Mutations in a nanobody against a Faecalibacterium DUF3846 domain

The nanobody covered a surface of the target in which hydrophobic side chains from a helix and several strands lay among acidic residues, many of them on loops. The target was a DUF3846 domain-containing protein from Faecalibacterium.

Target sequence: MERYVIVIPADEEQKARLVRCDDGDTCKLETLQELVGGCIETAESCLAANWAREDVDSIQLIVNEEGLLQELPFNERATDLYQYRYMSGIVGTAVLMAAREDELIGFAKPVCETICGEWDLALEEAGEECRCQTFSPD

Starting nanobody: QVQLQESGGGLVQAGGSLRLSCAVSGITVSLYNMYWYRQAPGKQRELVAIIMSPGIKVYADSAKGRFTISRDNTKNTVYLQMDNLKPEDTAVYYCNAGPGLEKYWGQGTQVTVSS

Computed backbone of the complex, before any changes:
């Protein structure tokens, strides 16, 4: 079964997107670093572990470790998912993943869709905005 | 002042194992992300493994399945267990901490893997 991570850009004009895990059940370190734009850090989400629909320990937000130092923009959508959102916020792109034991893992695609639907994260659809579409005028 | 001291390197045959240690003073390792980097001659320093504050571990592709990062909070020490070593693992290995502490480096420990 393919697994996905939910990428939440700080720019609210950009939709959230699903990125397929590229290392079995998880993403390569290099992929996570590219997604957040730097070294990674975890922040605990407010989602209870059962949102993953499997036996996991927690749901985590993966963020840029130096986001405040780099003055990355405030991420309202990711902050809404953050356990301690009333004390501080999330900046920059955030990636939602599960933690199982000492490993980060992605979600099954239907789980991603359920989380995004329940938390008002509009998802980018595959093949959208293609210039090669035969049924749409330019 | 933060100090990091790496040890445990040496010469080992391919397929062998080494355990690196990073003794840390000036901070509590369990409150920070701790990193292992390595640098081979003529190459850029590359990240090998992370152990994050809650204990979550992430590995570079070159290390996954062979290396294990860990820490002992009572000794304030971070470890890198390296198994099934290959000649391409030959490098100076460094530990590091962040965020906010990235400028502090030790002397590193040399790992040399012979074929």
């Amino acid at each position: 079964m393919e697994r996905y991570v939910i990428v939440i850009p700080a720019d609210e004009e950009q939709k959230a997107r699903l990125v397929r895990c590229d290392d079995g059940d998880t993403c390569k370190l290099e992929t996570l670093q590219e997604l957040v734009g730097g070294c990674i850090e975890t922040a605990e989400s407010c989602l209870a572990a059962n949102w993953a629909r499997e036996d996991v320990d927690s749901i985590q937000l993966i963020v840029n470790e130096e986001g405040l130092l780099q003055e990355l923009p405030f991420n309202e959508r990711a902050t809404d998912l953050y356990q301690y959102r009333y004390m501080s916020g999330i900046v920059g792109t955030a990636v939602l993943m599960a933690a199982r034991e000492d490993e980060l893992i992605g979600f099954a695609k239907p789980v991603c869709e359920t989380i995004c639907g329940e938390w008002d994260l509009a998802l980018e659809e595959a093949g959208e905005e293609c210039r090669c579409q035969t049924f749409s005028p330019d | 002042q933060v100090q990091l001291q790496e040890s445990g390197g040496g010469l080992v045959q391919a397929g062998g194992s080494l355990r690196l240690s990073c003794a840390v003073s000036g901070i509590t390792v369990s409150l920070y992300n701790m990193y292992w980097y390595r640098q081979a001659p003529g190459k850029q320093r590359e990240l090998v493994a992370i152990i994050m504050s809650p204990g979550i571990k992430v590995y570079a592709d070159s290390a996954k399945g062979r290396f294990t990062i860990s820490r002992d909070n009572t000794k304030n020490t971070v470890y890198l267990q390296m198994d099934n070593l290959k000649p391409e693992d030959t490098a100076v290995y460094y530990c590091n901490a962040g965020p906010g502490l990235e400028k502090y480096w030790g002397q590193g420990t040399q790992v040399t893997v012979s074929s």

Residues are numbered sequentially along each chain, not by an antibody scheme. All structures and binding effects were computed, and none was measured.

In the starting model, the binder's CDR2 lay against target I40 and L104 and paired with the backbone of target D102. The binder's framework reached target L29 and D23, while CDR1 and CDR3 approached target E65. Each mutant was built on the best design so far, the working design, and compared with it.

1. K103R changed a CDR3 lysine that had no steady contact with the target. The change increased the binder's predicted affinity. The arginine formed a salt bridge with target E65, and binder E102 no longer sat close to that like-charged glutamate. The guanidinium group probably reached the carboxylate more readily than the lysine amine had, and the relief of repulsion may also have helped. K103R entered the working design.

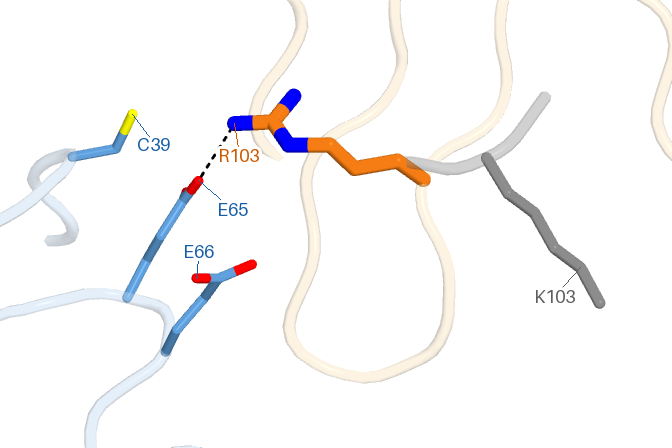
K103R near target C39, E65 and E66, with the old binder laid onto the new pose, the old side chain in gray, the new one in orange and target residues in blue. Here and below, any dashes link polar atoms that lie close in one sampled model; a bond that most other predictions lack is treated as absent in the text.

2. I56K replaced a CDR2 isoleucine that rested against target Q60, A99 and L104. Set against the working design, its predicted binding was far inferior. The mutant could not be placed reliably on the target, so its contacts were unknown. Although the surrounding surface was acidic, this spot was largely nonpolar, and burying a charge there was probably costly. I56 was kept.

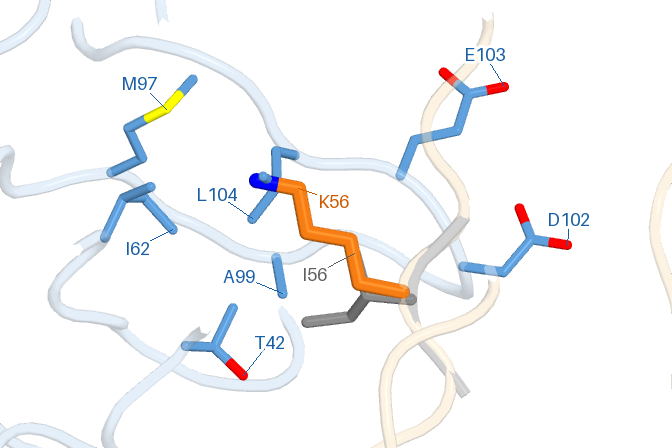
I56K laid onto the earlier design's pose, with target residues including A99, D102 and L104.

3. M52F altered the CDR2 methionine lying across target I40, E41 and T42. It greatly strengthened predicted binding. The phenylalanine covered the same residues, while binder N33 traded its hydrogen bond to the backbone of target I40 for one to E41. A broad, rigid ring plausibly covered this strand better than a flexible methionine did. M52F was carried forward alongside K103R.

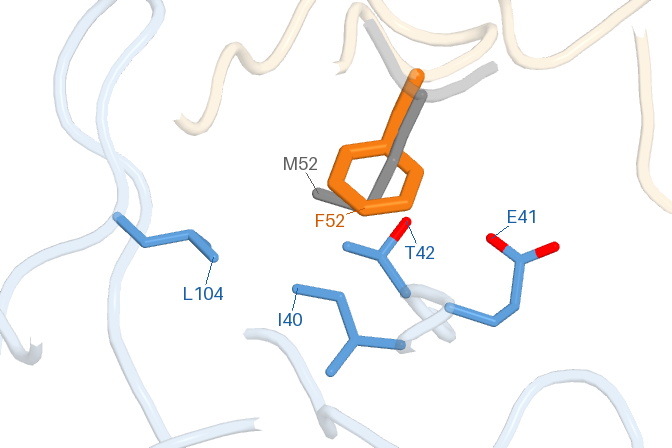
M52F beside target I40, E41, T42 and L104.

4. N33K replaced the CDR1 asparagine that now hydrogen-bonded to target E41. Its modelled effect was to reduce binding. Yet the lysine made salt bridges with target E41 and E65 and a hydrogen bond to the I40 backbone. Binder E102 also moved back near target E65. That repulsion, along with the cost of stripping water from the lysine, may have outweighed the new bonds. N33 stayed.

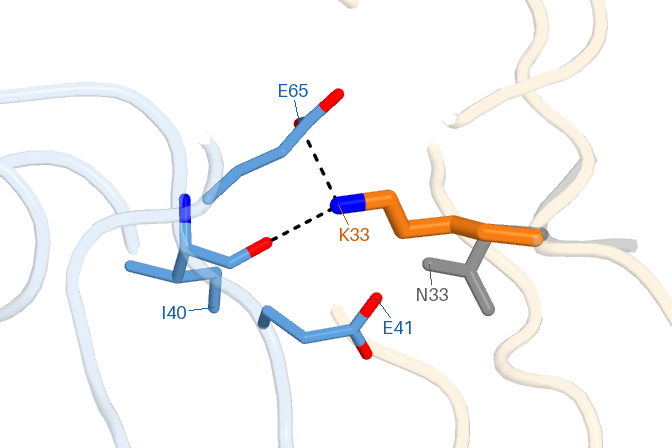
N33K with target I40, E41 and E65.

5. I50N changed a CDR2 isoleucine that only grazed target I40 in the working design. The change sharply decreased predicted affinity. The asparagine made no lasting contact with the target, but losing so light a touch hardly explained the size of the effect. The isoleucine may have supported neighbouring binder side chains at the hydrophobic patch, a job poorly suited to a polar amide. I50 was retained.

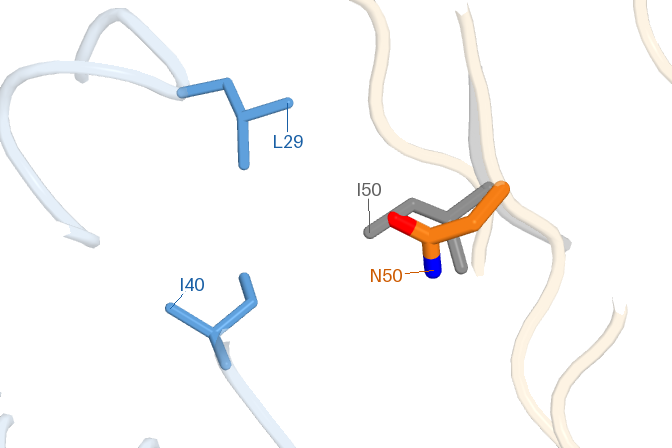
I50N with target L29 and I40.

6. L101R replaced a CDR3 leucine that leaned on target L69. In the calculation, its binding was about the same as that of the working design. The arginine lost the L69 contact and found no steady partner, which suggested that this contact contributed little. The mutation was not adopted.

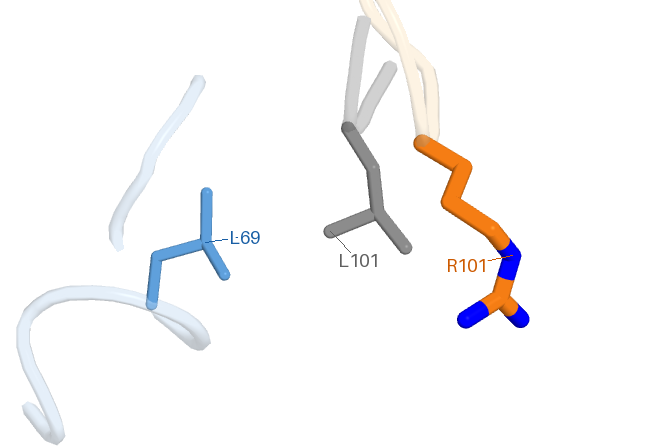
L101R near target L69.

7. L101I exchanged the same leucine, in contact with target L69, for its branched isomer. This left predicted binding essentially unchanged. The isoleucine made a backbone hydrogen bond to target E66 in place of the L69 packing. The loop seemed able to settle in different ways at little cost, and L101 remained.

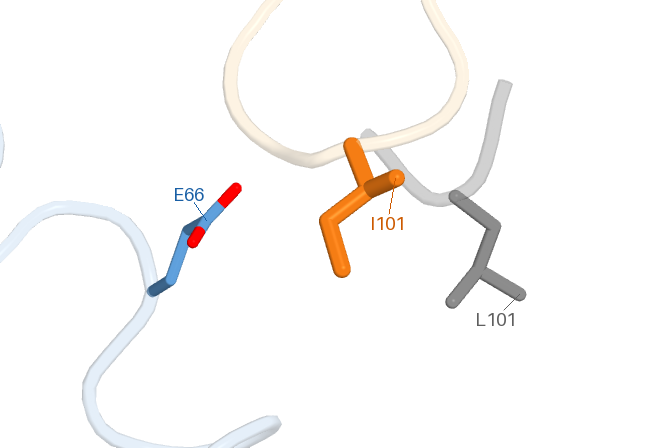
L101I near target E66, with the old binder laid onto the new pose.

8. I50V shortened the CDR2 isoleucine at the edge of target I40 by one carbon. Relative to the working design, it reduced modelled binding. The valine had no steady target contact. Its penalty was smaller than that of asparagine, consistent with a position where both hydrophobicity and bulk mattered. I50 was again kept.

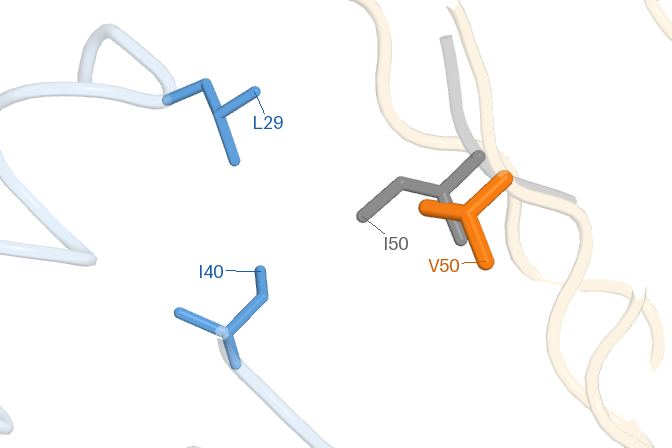
I50V with target L29 and I40.

9. F52T put a small polar residue in place of the ring covering target I40, E41 and T42. Predicted affinity decreased greatly. The threonine reached only T42, and new packing between binder Y35 and target E65 did not compensate. Leaving I40 and E41 less covered was the likely cause. F52 stayed.

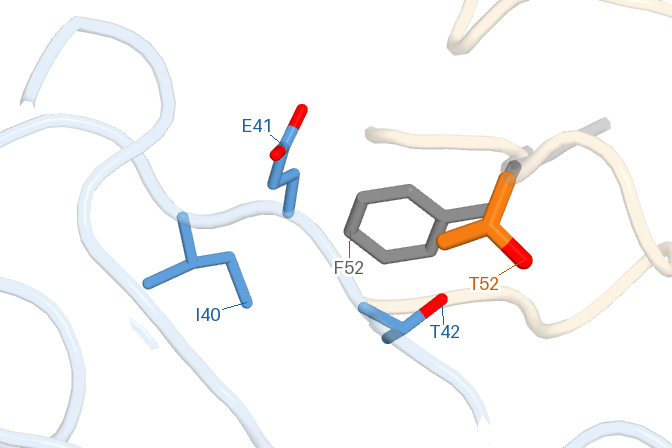
F52T beside target I40, E41 and T42.

10. F52P replaced that same ring over target I40, E41 and T42 with proline. The mutant's computed binding was far inferior to that of the working design. No trustworthy arrangement of the complex emerged. Like threonine, proline lacked the reach of phenylalanine, and it may also have distorted the CDR2 backbone. It was set aside.

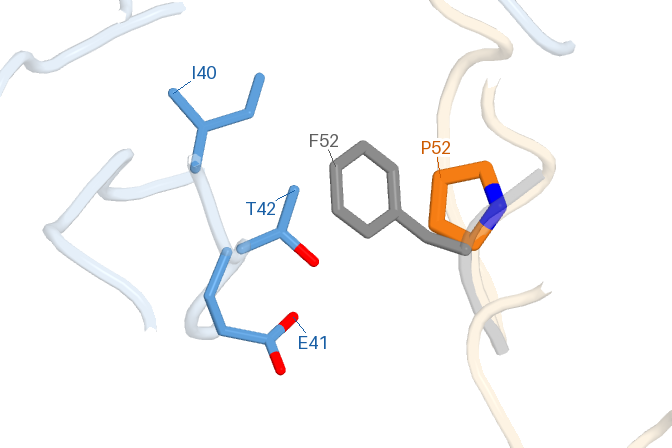
F52P laid onto the earlier design's pose, with target I40, E41 and T42.

11. V58I added one carbon to a CDR2 valine packed against target L29 and I40. It strengthened predicted binding. The isoleucine kept both partners and probably filled the space between them more fully. In the framework, binder D61 gained a backbone hydrogen bond with target E30 and was no longer close to the like charge of target D23, so a small shift in the pose may have contributed. V58I joined the working design.

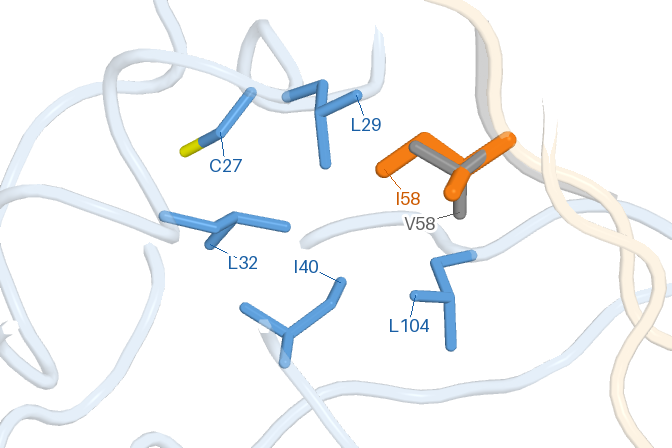
V58I among target C27, L29, L32, I40 and L104.

12. G55L added a side chain to a CDR2 glycine that just brushed target D102. Its effect was a large reduction in predicted binding. The leucine did pack against D102, so lost contact was not the explanation. Glycine may have allowed a tight turn that a residue with a side chain would strain, next to binder I56 and K57. G55 was retained.

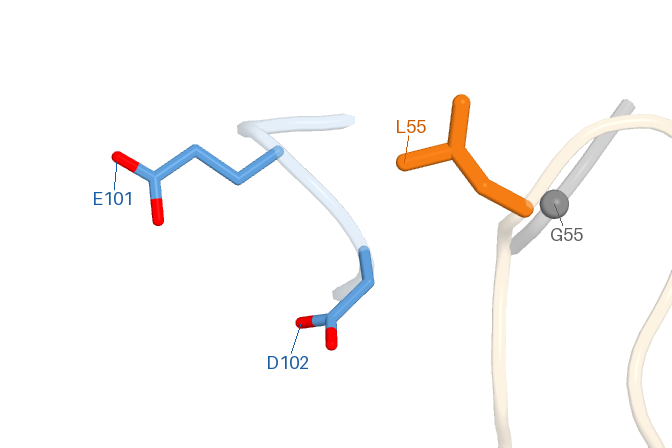
G55L next to target E101 and D102.

13. L101I was tried again, now with V58I present and the leucine still against target L69. It did not appreciably alter predicted affinity. This time the isoleucine kept the L69 contact. Neutral results with and without that contact supported the view that the position was tolerant. L101 stayed.

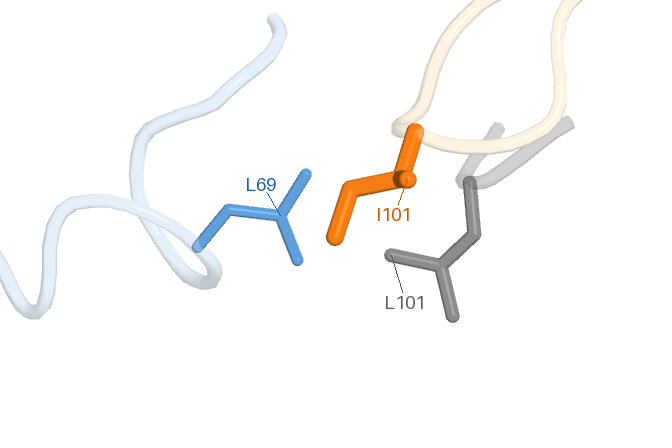
L101I with target L69.

14. G55R placed an arginine at the CDR2 glycine beside target D102. Compared with the working design, its modelled binding was far inferior. The arginine formed a salt bridge with target D57, packed against target E101 and hydrogen-bonded to that residue's backbone. A hydrophobic and a charged side chain had now both fared badly despite adding contacts, which pointed to a need for glycine's backbone freedom. G55 was kept.

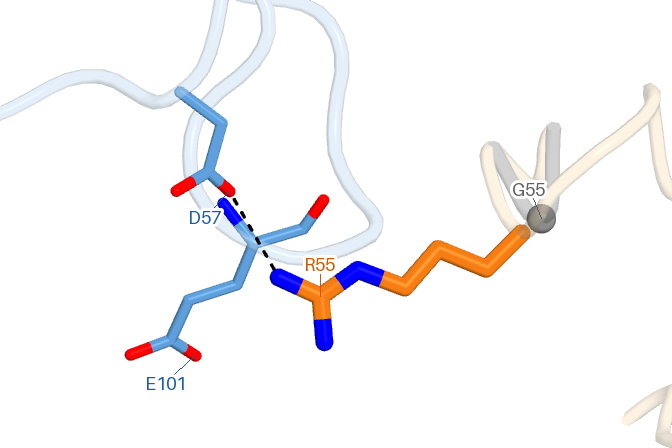
G55R with target D57 and E101.

15. Y59S removed the ring of a CDR2 tyrosine in slight contact with target L29. It left predicted binding about where it was. The serine touched L29 just as lightly, so the ring apparently added little. Binder K57 lost its salt bridge with target D102 at no evident net cost. The mutation was not adopted.

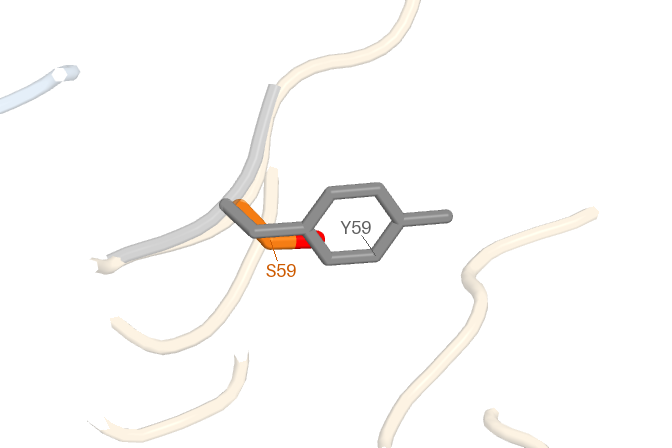
Y59S, with no target residue close enough to be drawn.

The best design was M52F/V58I/K103R. It had a confidently modelled interface and was predicted to bind far better than the starting nanobody.

Final nanobody: QVQLQESGGGLVQAGGSLRLSCAVSGITVSLYNMYWYRQAPGKQRELVAIIFSPGIKIYADSAKGRFTISRDNTKNTVYLQMDNLKPEDTAVYYCNAGPGLERYWGQGTQVTVSS

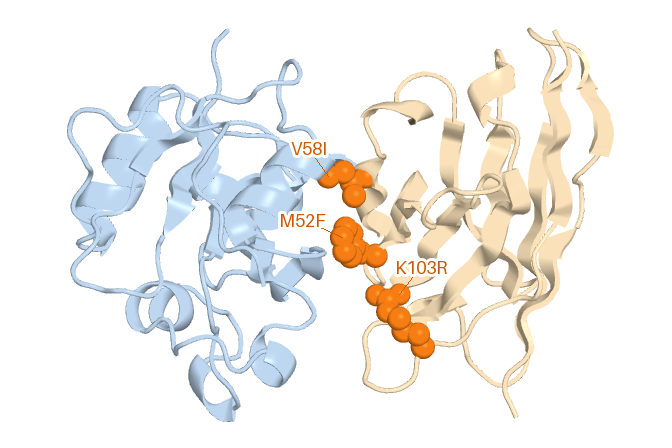
The final complex, with the target in pale blue, the binder in pale orange and the side chains that differ from the start as orange spheres.

Overall, the predictions favored close hydrophobic packing by CDR2. The preferred binder residues were an aromatic ring at 52 over target I40, E41 and T42, isoleucine at 56 against target A99 and L104, and isoleucine at 58 against target L29 and I40. They also favored a full-sized isoleucine at binder position 50 and glycine at 55. Around target E41 and E65, arginine at binder position 103 and a neutral asparagine at 33 did best, while binder positions 59 and 101 tolerated the changes tried. Binder Y35, L47, K57 and K64 contacted target E65, L29, D102 and D23, respectively, but were never mutated, so their importance was untested.

The predictions argued against smaller or polar residues at binder positions 50 and 52, a bulky side chain at 55, and lysine at 33 or 56. Acidic as this target was, added positive charge brought no predicted gain, even when it formed salt bridges.